# Shaping a minibinder for a NUDIX hydrolase

The surface this binder covers is a stretch of strands rich in phenylalanine and other nonpolar side chains, bordered by loops. It belongs to a NUDIX family hydrolase from Holdemania, and the 79-residue minibinder lays two helices across it. All structures and outcomes here come from computational prediction and scoring, with nothing measured at the bench.

Target sequence: MDLSFNIGTSCFNLRACAVIVHGEALLVMRDQKQPYAYLPGGRIKLNETAQQALIRELQEEIGIQAQIERPLWVTQAFFTEPASQQKFHEIGFYFLVSWKENETLPTINNFIRWENEIEHRFEWVSFDELSNIDVQPEFIKNRIRSLPEQLELLLDFNQG

Starting design: VSPAERARQERHFDQLIEQTLAIALQLLDPQTELDADADDGSAAAEARKRRNRARKAELMDQLEAVVDQFQELQREYDQ

A model of the two together, with the target as the first chain:
Amino acid sequence: MDLSFNIGTSCFNLRACAVIVHGEALLVMRDQKQPYAYLPGGRIKLNETAQQALIRELQEEIGIQAQIERPLWVTQAFFTEPASQQKFHEIGFYFLVSWKENETLPTINNFIRWENEIEHRFEWVSFDELSNIDVQPEFIKNRIRSLPEQLELLLDFNQG
Amino acid sequence: VSPAERARQERHFDQLIEQTLAIALQLLDPQTELDADADDGSAAAEARKRRNRARKAELMDQLEAVVDQFQELQREYDQ
């Protein structure tokens, strides 16, 4: 079961996300439901760690055996979803991720994967181009060139 | 339900979030310890692995208890 809870209009979620880089490019994804690009990942379930959740999600979304290199950030994000008026408090876990050398991940071209009936488009976006696109979380734009060696805790007030 | 009772329920929800964060942060620590230690097959290395697994299991049990409290609070709030 997902670690996701609500009372009234207040919602709480846990999410794990991957920072996957090749050279000076970041892997992002898009789907048909969202107008923005975002980091690969998903909700954390009961009885798994954030790392186990991320490994599971990356196998499902991309089809790779991910290696978790280290944690980068734990965030608390606060935002309101306009359509539902739900007020979210989301804990996000961000990891630097690599994959096994013997697996073929396209690193030159964009690629497509299907999850159920949803098309996921994966793009390698150069660090210079990140400021020119709508990518979530936005803080990645300013931090991608200086990934922390030690876990950092962040507050993300997105008053949407 | 009174406004004061609603406020108490909302504070309880926030307390459960803080407990969840504290548990989740502790679950990150065992990985660093495993990466730093050489596994030489010694009794000391095996004792550390057993202790780390037991700590992880204890933290998961604590998280399950917090989840039960979230679910009870959700039922209470919906009344």

Replacements are always in the binder. Each variant is built on the running best, initially the starting design, and compared with it.

## 1. What does L28S/Y77L do?

Result: It is a far poorer predicted binder. In the running best, L28 on helix 1 rests against target F93 and F95, while Y77 on helix 2 covers target I7 and G8. The variant has no reliable placement. Both side chains shrink, plausibly costing packing at opposite ends of the interface.

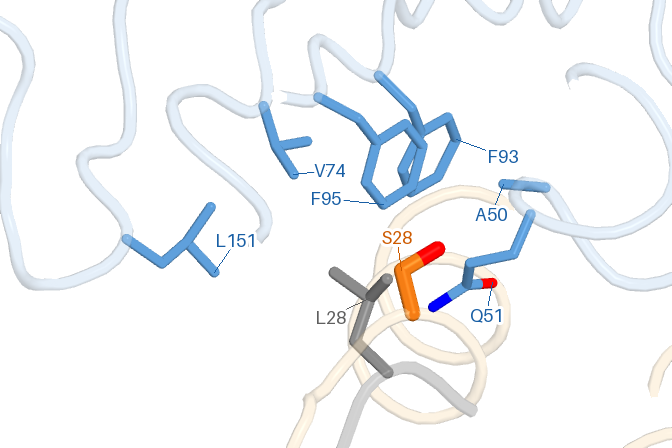
L28S overlaid on the earlier pose near target F93 and F95, with the old side chain gray, the new one orange and target residues blue. Throughout, dashed lines are the polar contacts of just the one model drawn; some don't hold up in repeat predictions, and the text doesn't count them.

## 2. How does I17V/T20V/F70M/Q74K fare?

Result: It is far inferior by the score. V17 and M70 keep their predecessors' partners, but V20 trades target F12 for I91, and K74 leaves target F5 for N6 and I7. Thinner coverage of those two target rings may be the cost.

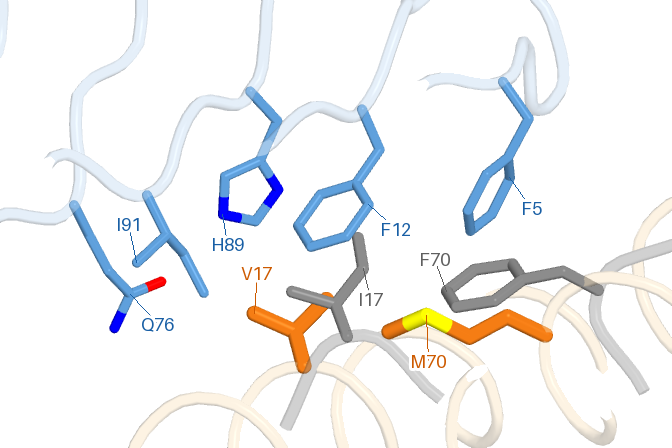
I17V and F70M beside target F5, F12 and H89.

## 3. What happens with L28F/Q74E?

Result: The pair is predicted to weaken binding. F28 keeps target F93 but exchanges F95 for T49 and A50, suggesting that the ring fits leucine's site poorly. E74 adds a hydrogen bond to the backbone of target N6, without rescuing the variant.

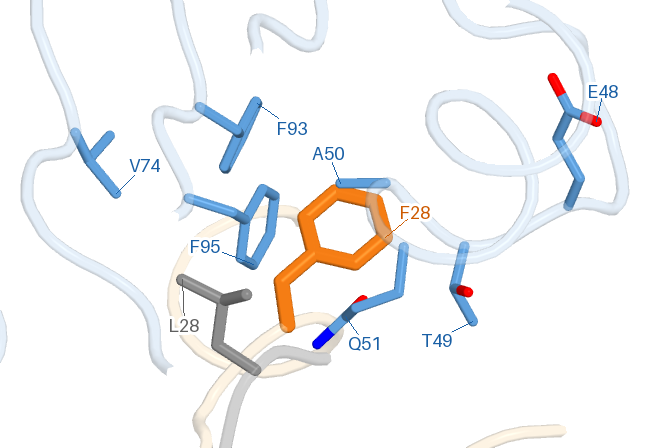
L28F among target T49, A50, F93 and F95.

## 4. What about I17V/L28F/F70I/L73E?

Result: These replacements are predicted to be highly deleterious. I17, L28 and F70 all lie against target phenylalanines, while L73 only grazes target I7. Reshaping so much nonpolar packing could spoil the fit, but the new pose is too uncertain to tell.

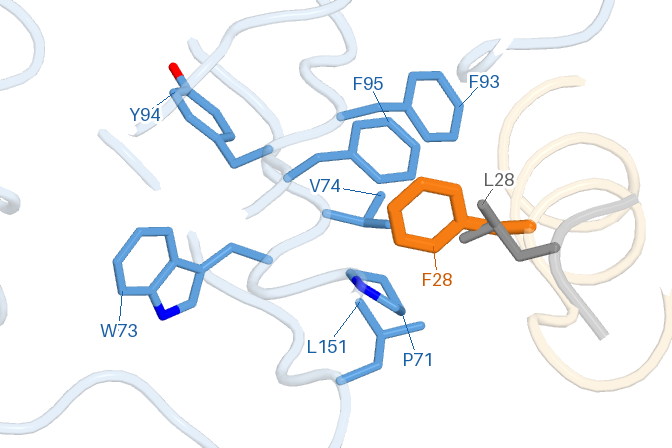
L28F near target V74, F93 and F95.

## 5. How does F13V/I17K/F70L/L73V compare?

Result: It is predicted to be about neutral and is not carried forward. F13 spreads over target F5, N6, I7, S10 and F12, whereas V13 reaches only I7. K17 still packs against target F12 and H89 and adds a hydrogen bond to the histidine, perhaps compensating. L70 retains target F5 and F12, and V73 makes no lasting contact.

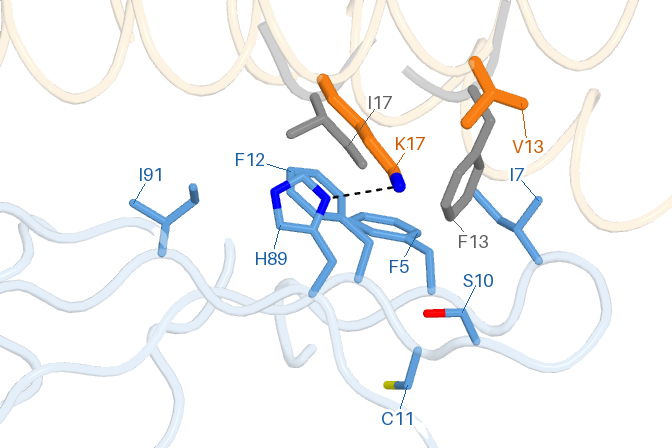
F13V and I17K with target I7, F12 and H89.

## 6. What follows from I17L/L25W/Q74L/Y77N?

Result: Binding is predicted to weaken sharply, and no dependable pose emerges. Tryptophan may be too bulky where L25 meets target V74, and asparagine too small to replace Y77 over target I7 and G8. The changes at 17 and 74 could also contribute.

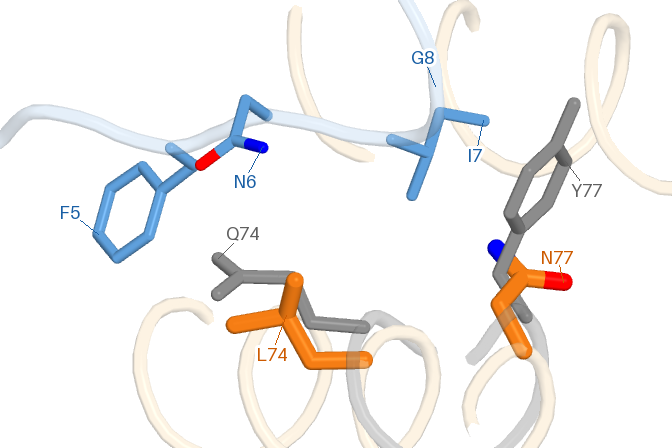
Q74L and Y77N overlaid on the earlier pose by target F5, I7 and G8.

## 7. What does K56Q/M60F/V67N/F70L do?

Result: The variant is a much poorer predicted binder. These helix 2 positions run from the target loop around T49 to target F5 and F12. The new contacts are uncertain, but one suspect is polar asparagine replacing V67 against nonpolar target M1 and F5.

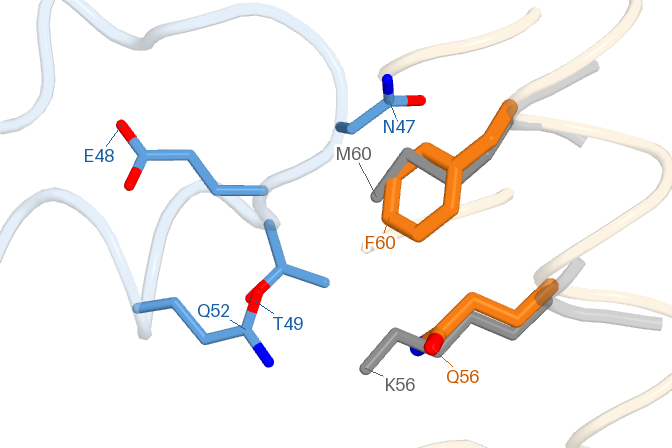
M60F and K56Q beside target N47, E48 and T49.

## 8. How does Q9K/F13Y/I17V/F70A fare?

Result: By the score, it is greatly inferior. Y13 gains a hydrogen bond to target H89 but loses N6, S10 and F12. Tiny A70 also loses target F12, although V17 keeps it, and K9 has no steady partner. Leaving that ring less covered may outweigh the new bond.

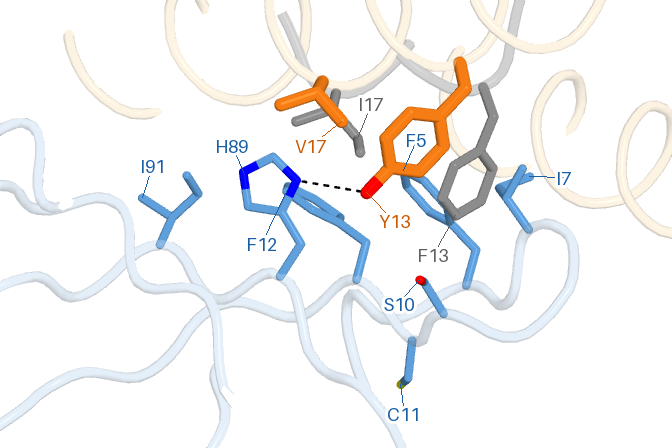
Y13 and V17, from F13Y and I17V, near target F5, F12 and H89.

## 9. What happens with D29F/T32L/M60F/V67A?

Result: It is predicted to strengthen binding and becomes the running best. L32 reaches target P71, where threonine has no steady contact, and F60 lays a ring against methionine's former partners, target N47, E48 and T49. F29 makes no lasting contact, and A67 only brushes the target.

Elsewhere, hydrogen bonds form from binder E10 to target S10 and from the binder's L28 backbone to target Q51, while T20 and L28 lose target L14 and F93, respectively. The added contacts may explain the gain, but no single replacement can claim it.

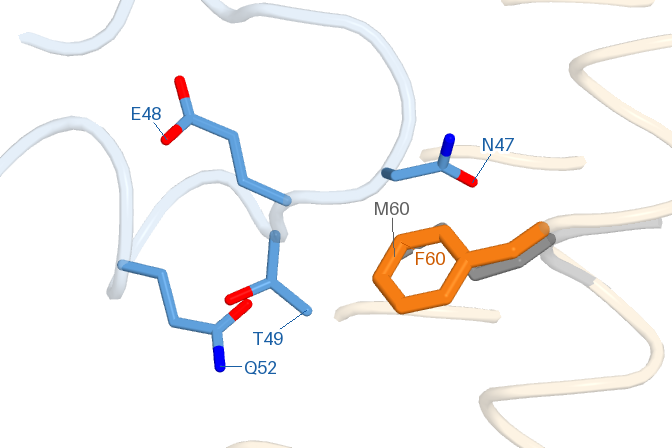
M60F beside target N47, E48 and T49.

## 10. What about Q9Y/K56T/L63A/A67L?

Result: The set is predicted to be strongly deleterious. K56 and L63 lean on target T49 and L3, so shortening them may remove support, while larger residues at 9 and 67 could crowd lightly touched spots. Without a trustworthy pose, this remains conjecture.

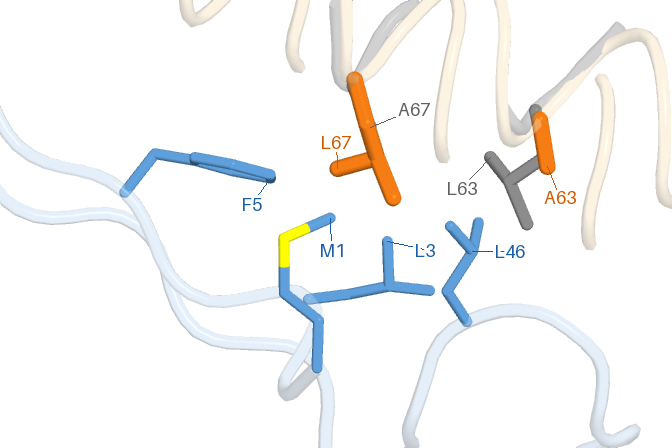
A67L and L63A overlaid on the earlier pose near target M1, L3 and F5.

## 11. How does F60Y/Y77Q compare?

Result: Predicted binding is far weaker, with no reliable placement. Position 60 gains a hydroxyl beside target N47, E48 and T49, and position 77 loses the ring covering target I7 and G8. Either could be responsible.

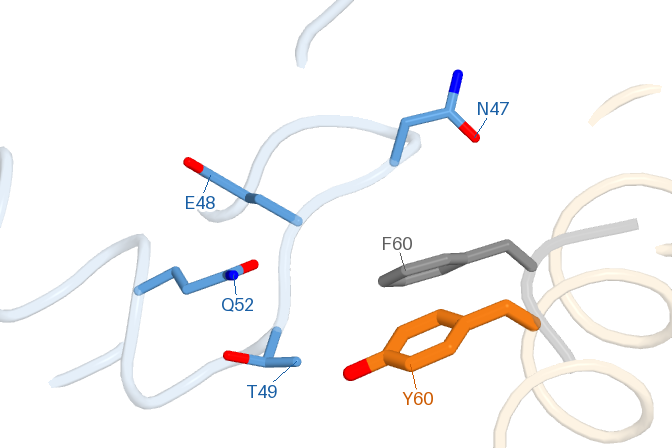
F60Y next to target N47, E48 and T49.

## 12. What follows from E10Y/E64D/A67G/Y77L?

Result: This is a far poorer predicted binder, and its pose is uncertain. It alters E10's hydrogen-bonding group at target S10, shortens E64 beside target L46 and again removes the Y77 ring. Glycine may also destabilize helix 2.

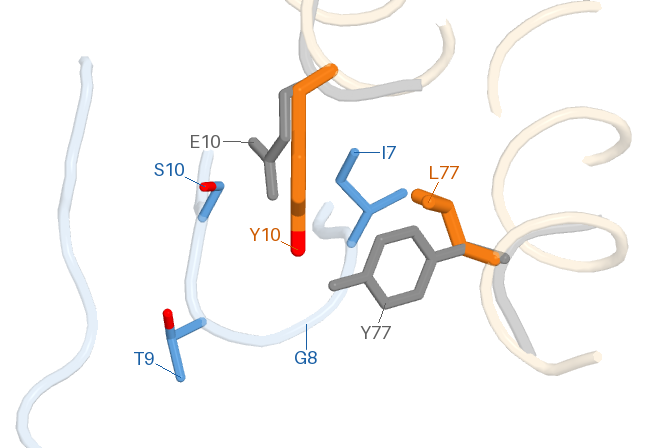
E10Y and Y77L overlaid on the earlier pose by target I7, G8 and S10.

## 13. What does A24S/Q74E do?

Result: The pair is predicted to be roughly neutral, so the running best stays. Serine, nearly as small as alanine, still fits against target F93. E74 gains target F5 and a hydrogen bond to the N6 backbone, perhaps offset by binder E10 and L73 losing target I7.

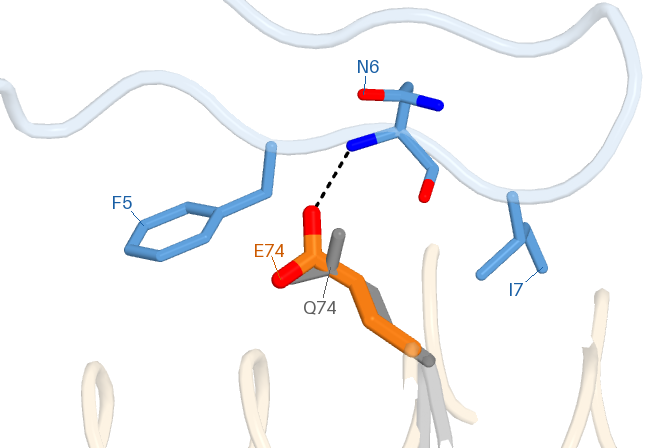
Q74E with target F5, N6 and I7.

## 14. How does L25M/K56H/F70Y/Q71V fare?

Result: It is far inferior by the score and cannot be placed with confidence. F70 sits against target F5 and F12, where burying a tyrosine hydroxyl could be costly. Disturbing L25 at target V74 or K56 at target T49 may matter too.

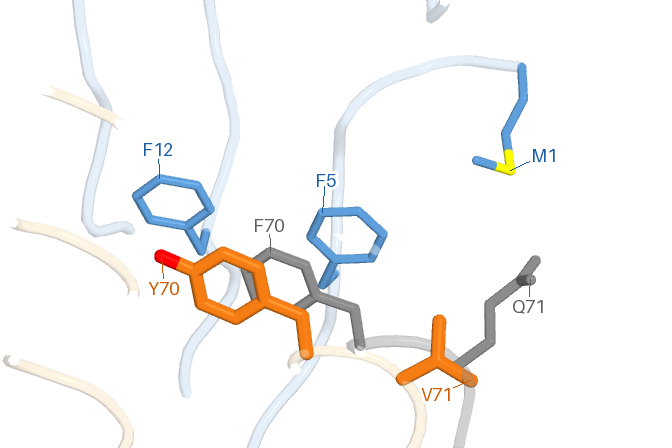
F70Y and Q71V near target M1, F5 and F12.

## 15. What happens with E10Q/P30V?

Result: The pair is predicted to be beneficial and joins the running best. Q10 sheds a negative charge and its packing against target I7 but keeps the hydrogen bond to S10. Position 30 has no steady target contact before or after, yet its neighbors engage: L28 regains target F93, and F29 reaches target L151. Removing proline may let this part of helix 1 settle, though neither replacement is tested alone.

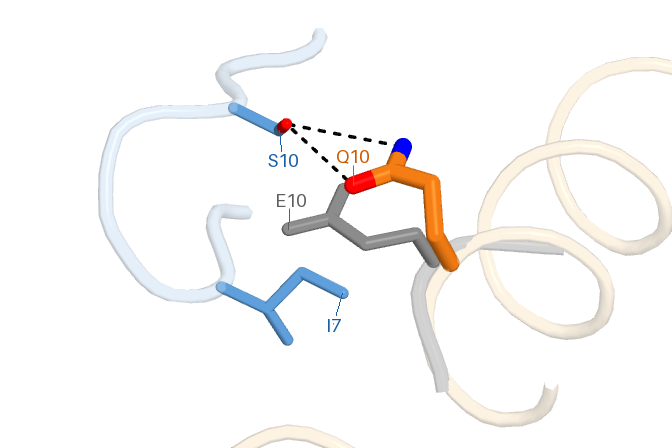
E10Q beside target I7 and S10.

## 16. What about A24L/F70M?

Result: It is a poorer predicted binder. L24 adds target L14, and M70 keeps target F5 and F12. However, Q10 loses its hydrogen bond to target S10, and F13 slips off target N6 and S10. The larger residue at 24 may be nudging helix 1 aside.

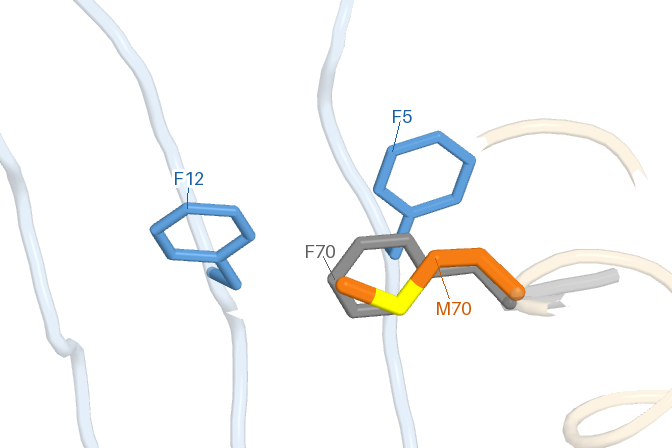
F70M with target F5 and F12.

## 17. How does I17T/L21K/F60N/Q74N compare?

Result: It is predicted to weaken binding greatly, leaving no credible pose. Polar side chains replace I17 at target F12 and H89, L21 at target Q76 and I91, and F60 at the target's N47 loop. That probably matters more than shortening Q74, which only skims the target.

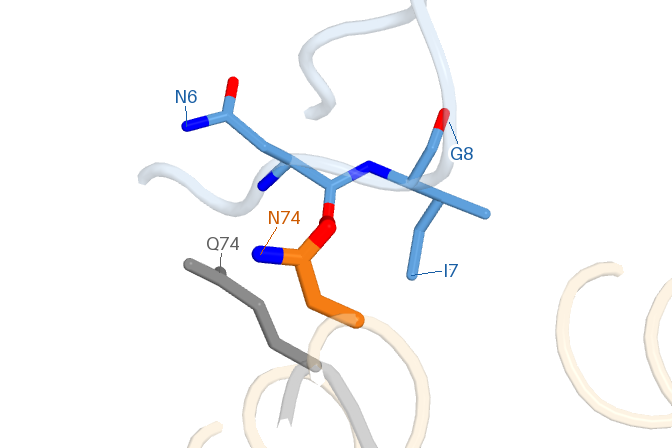
Q74N near target N6, I7 and G8.

## What this target wants

The overall best comes from variant 15. It carries E10Q/D29F/P30V/T32L/M60F/V67A and is a better predicted binder than the start, with a confidently modelled interface.

Final design: VSPAERARQQRHFDQLIEQTLAIALQLLFVQLELDADADDGSAAAEARKRRNRARKAELFDQLEAVADQFQELQREYDQ

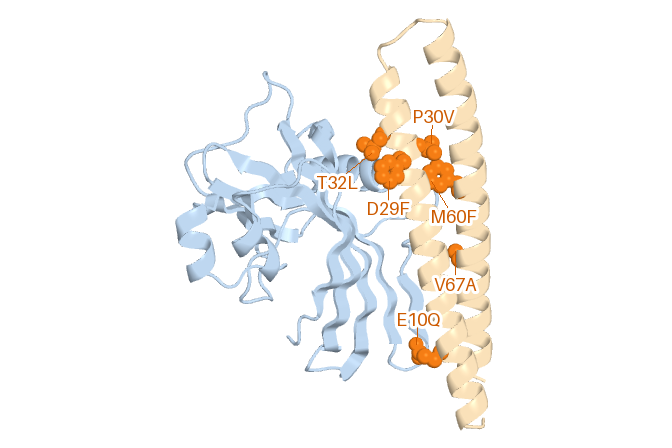
The final complex, with the target pale blue, the binder pale orange and side chains that differ from the start as orange spheres.

The predictions favor a continuous nonpolar face over the target's strands. Binder F13, I17, T20 and F70 surround target F12, while L21, A24, L25 and L28 cover target I91, F93, V74 and F95. There is some latitude: small serine is tolerated at 24, as are V13, K17 and L70 in combination.

At the edges, the favored replacements arrive in groups. They supply nonpolar side chains at 29 and 32 for target L151 and P71, phenylalanine at 60 for the target's N47 loop, alanine at 67, valine at 30 and a neutral hydrogen-bonding partner at 10 for target S10.

The predictions argue against replacing L28 or Y77, against making position 70 tiny or hydroxyl-bearing, and against turning several nonpolar contacts polar at once, although each warning rests on combined replacements. An extra hydrogen bond does not ensure better predicted binding, so keep the target's aromatic rings covered first.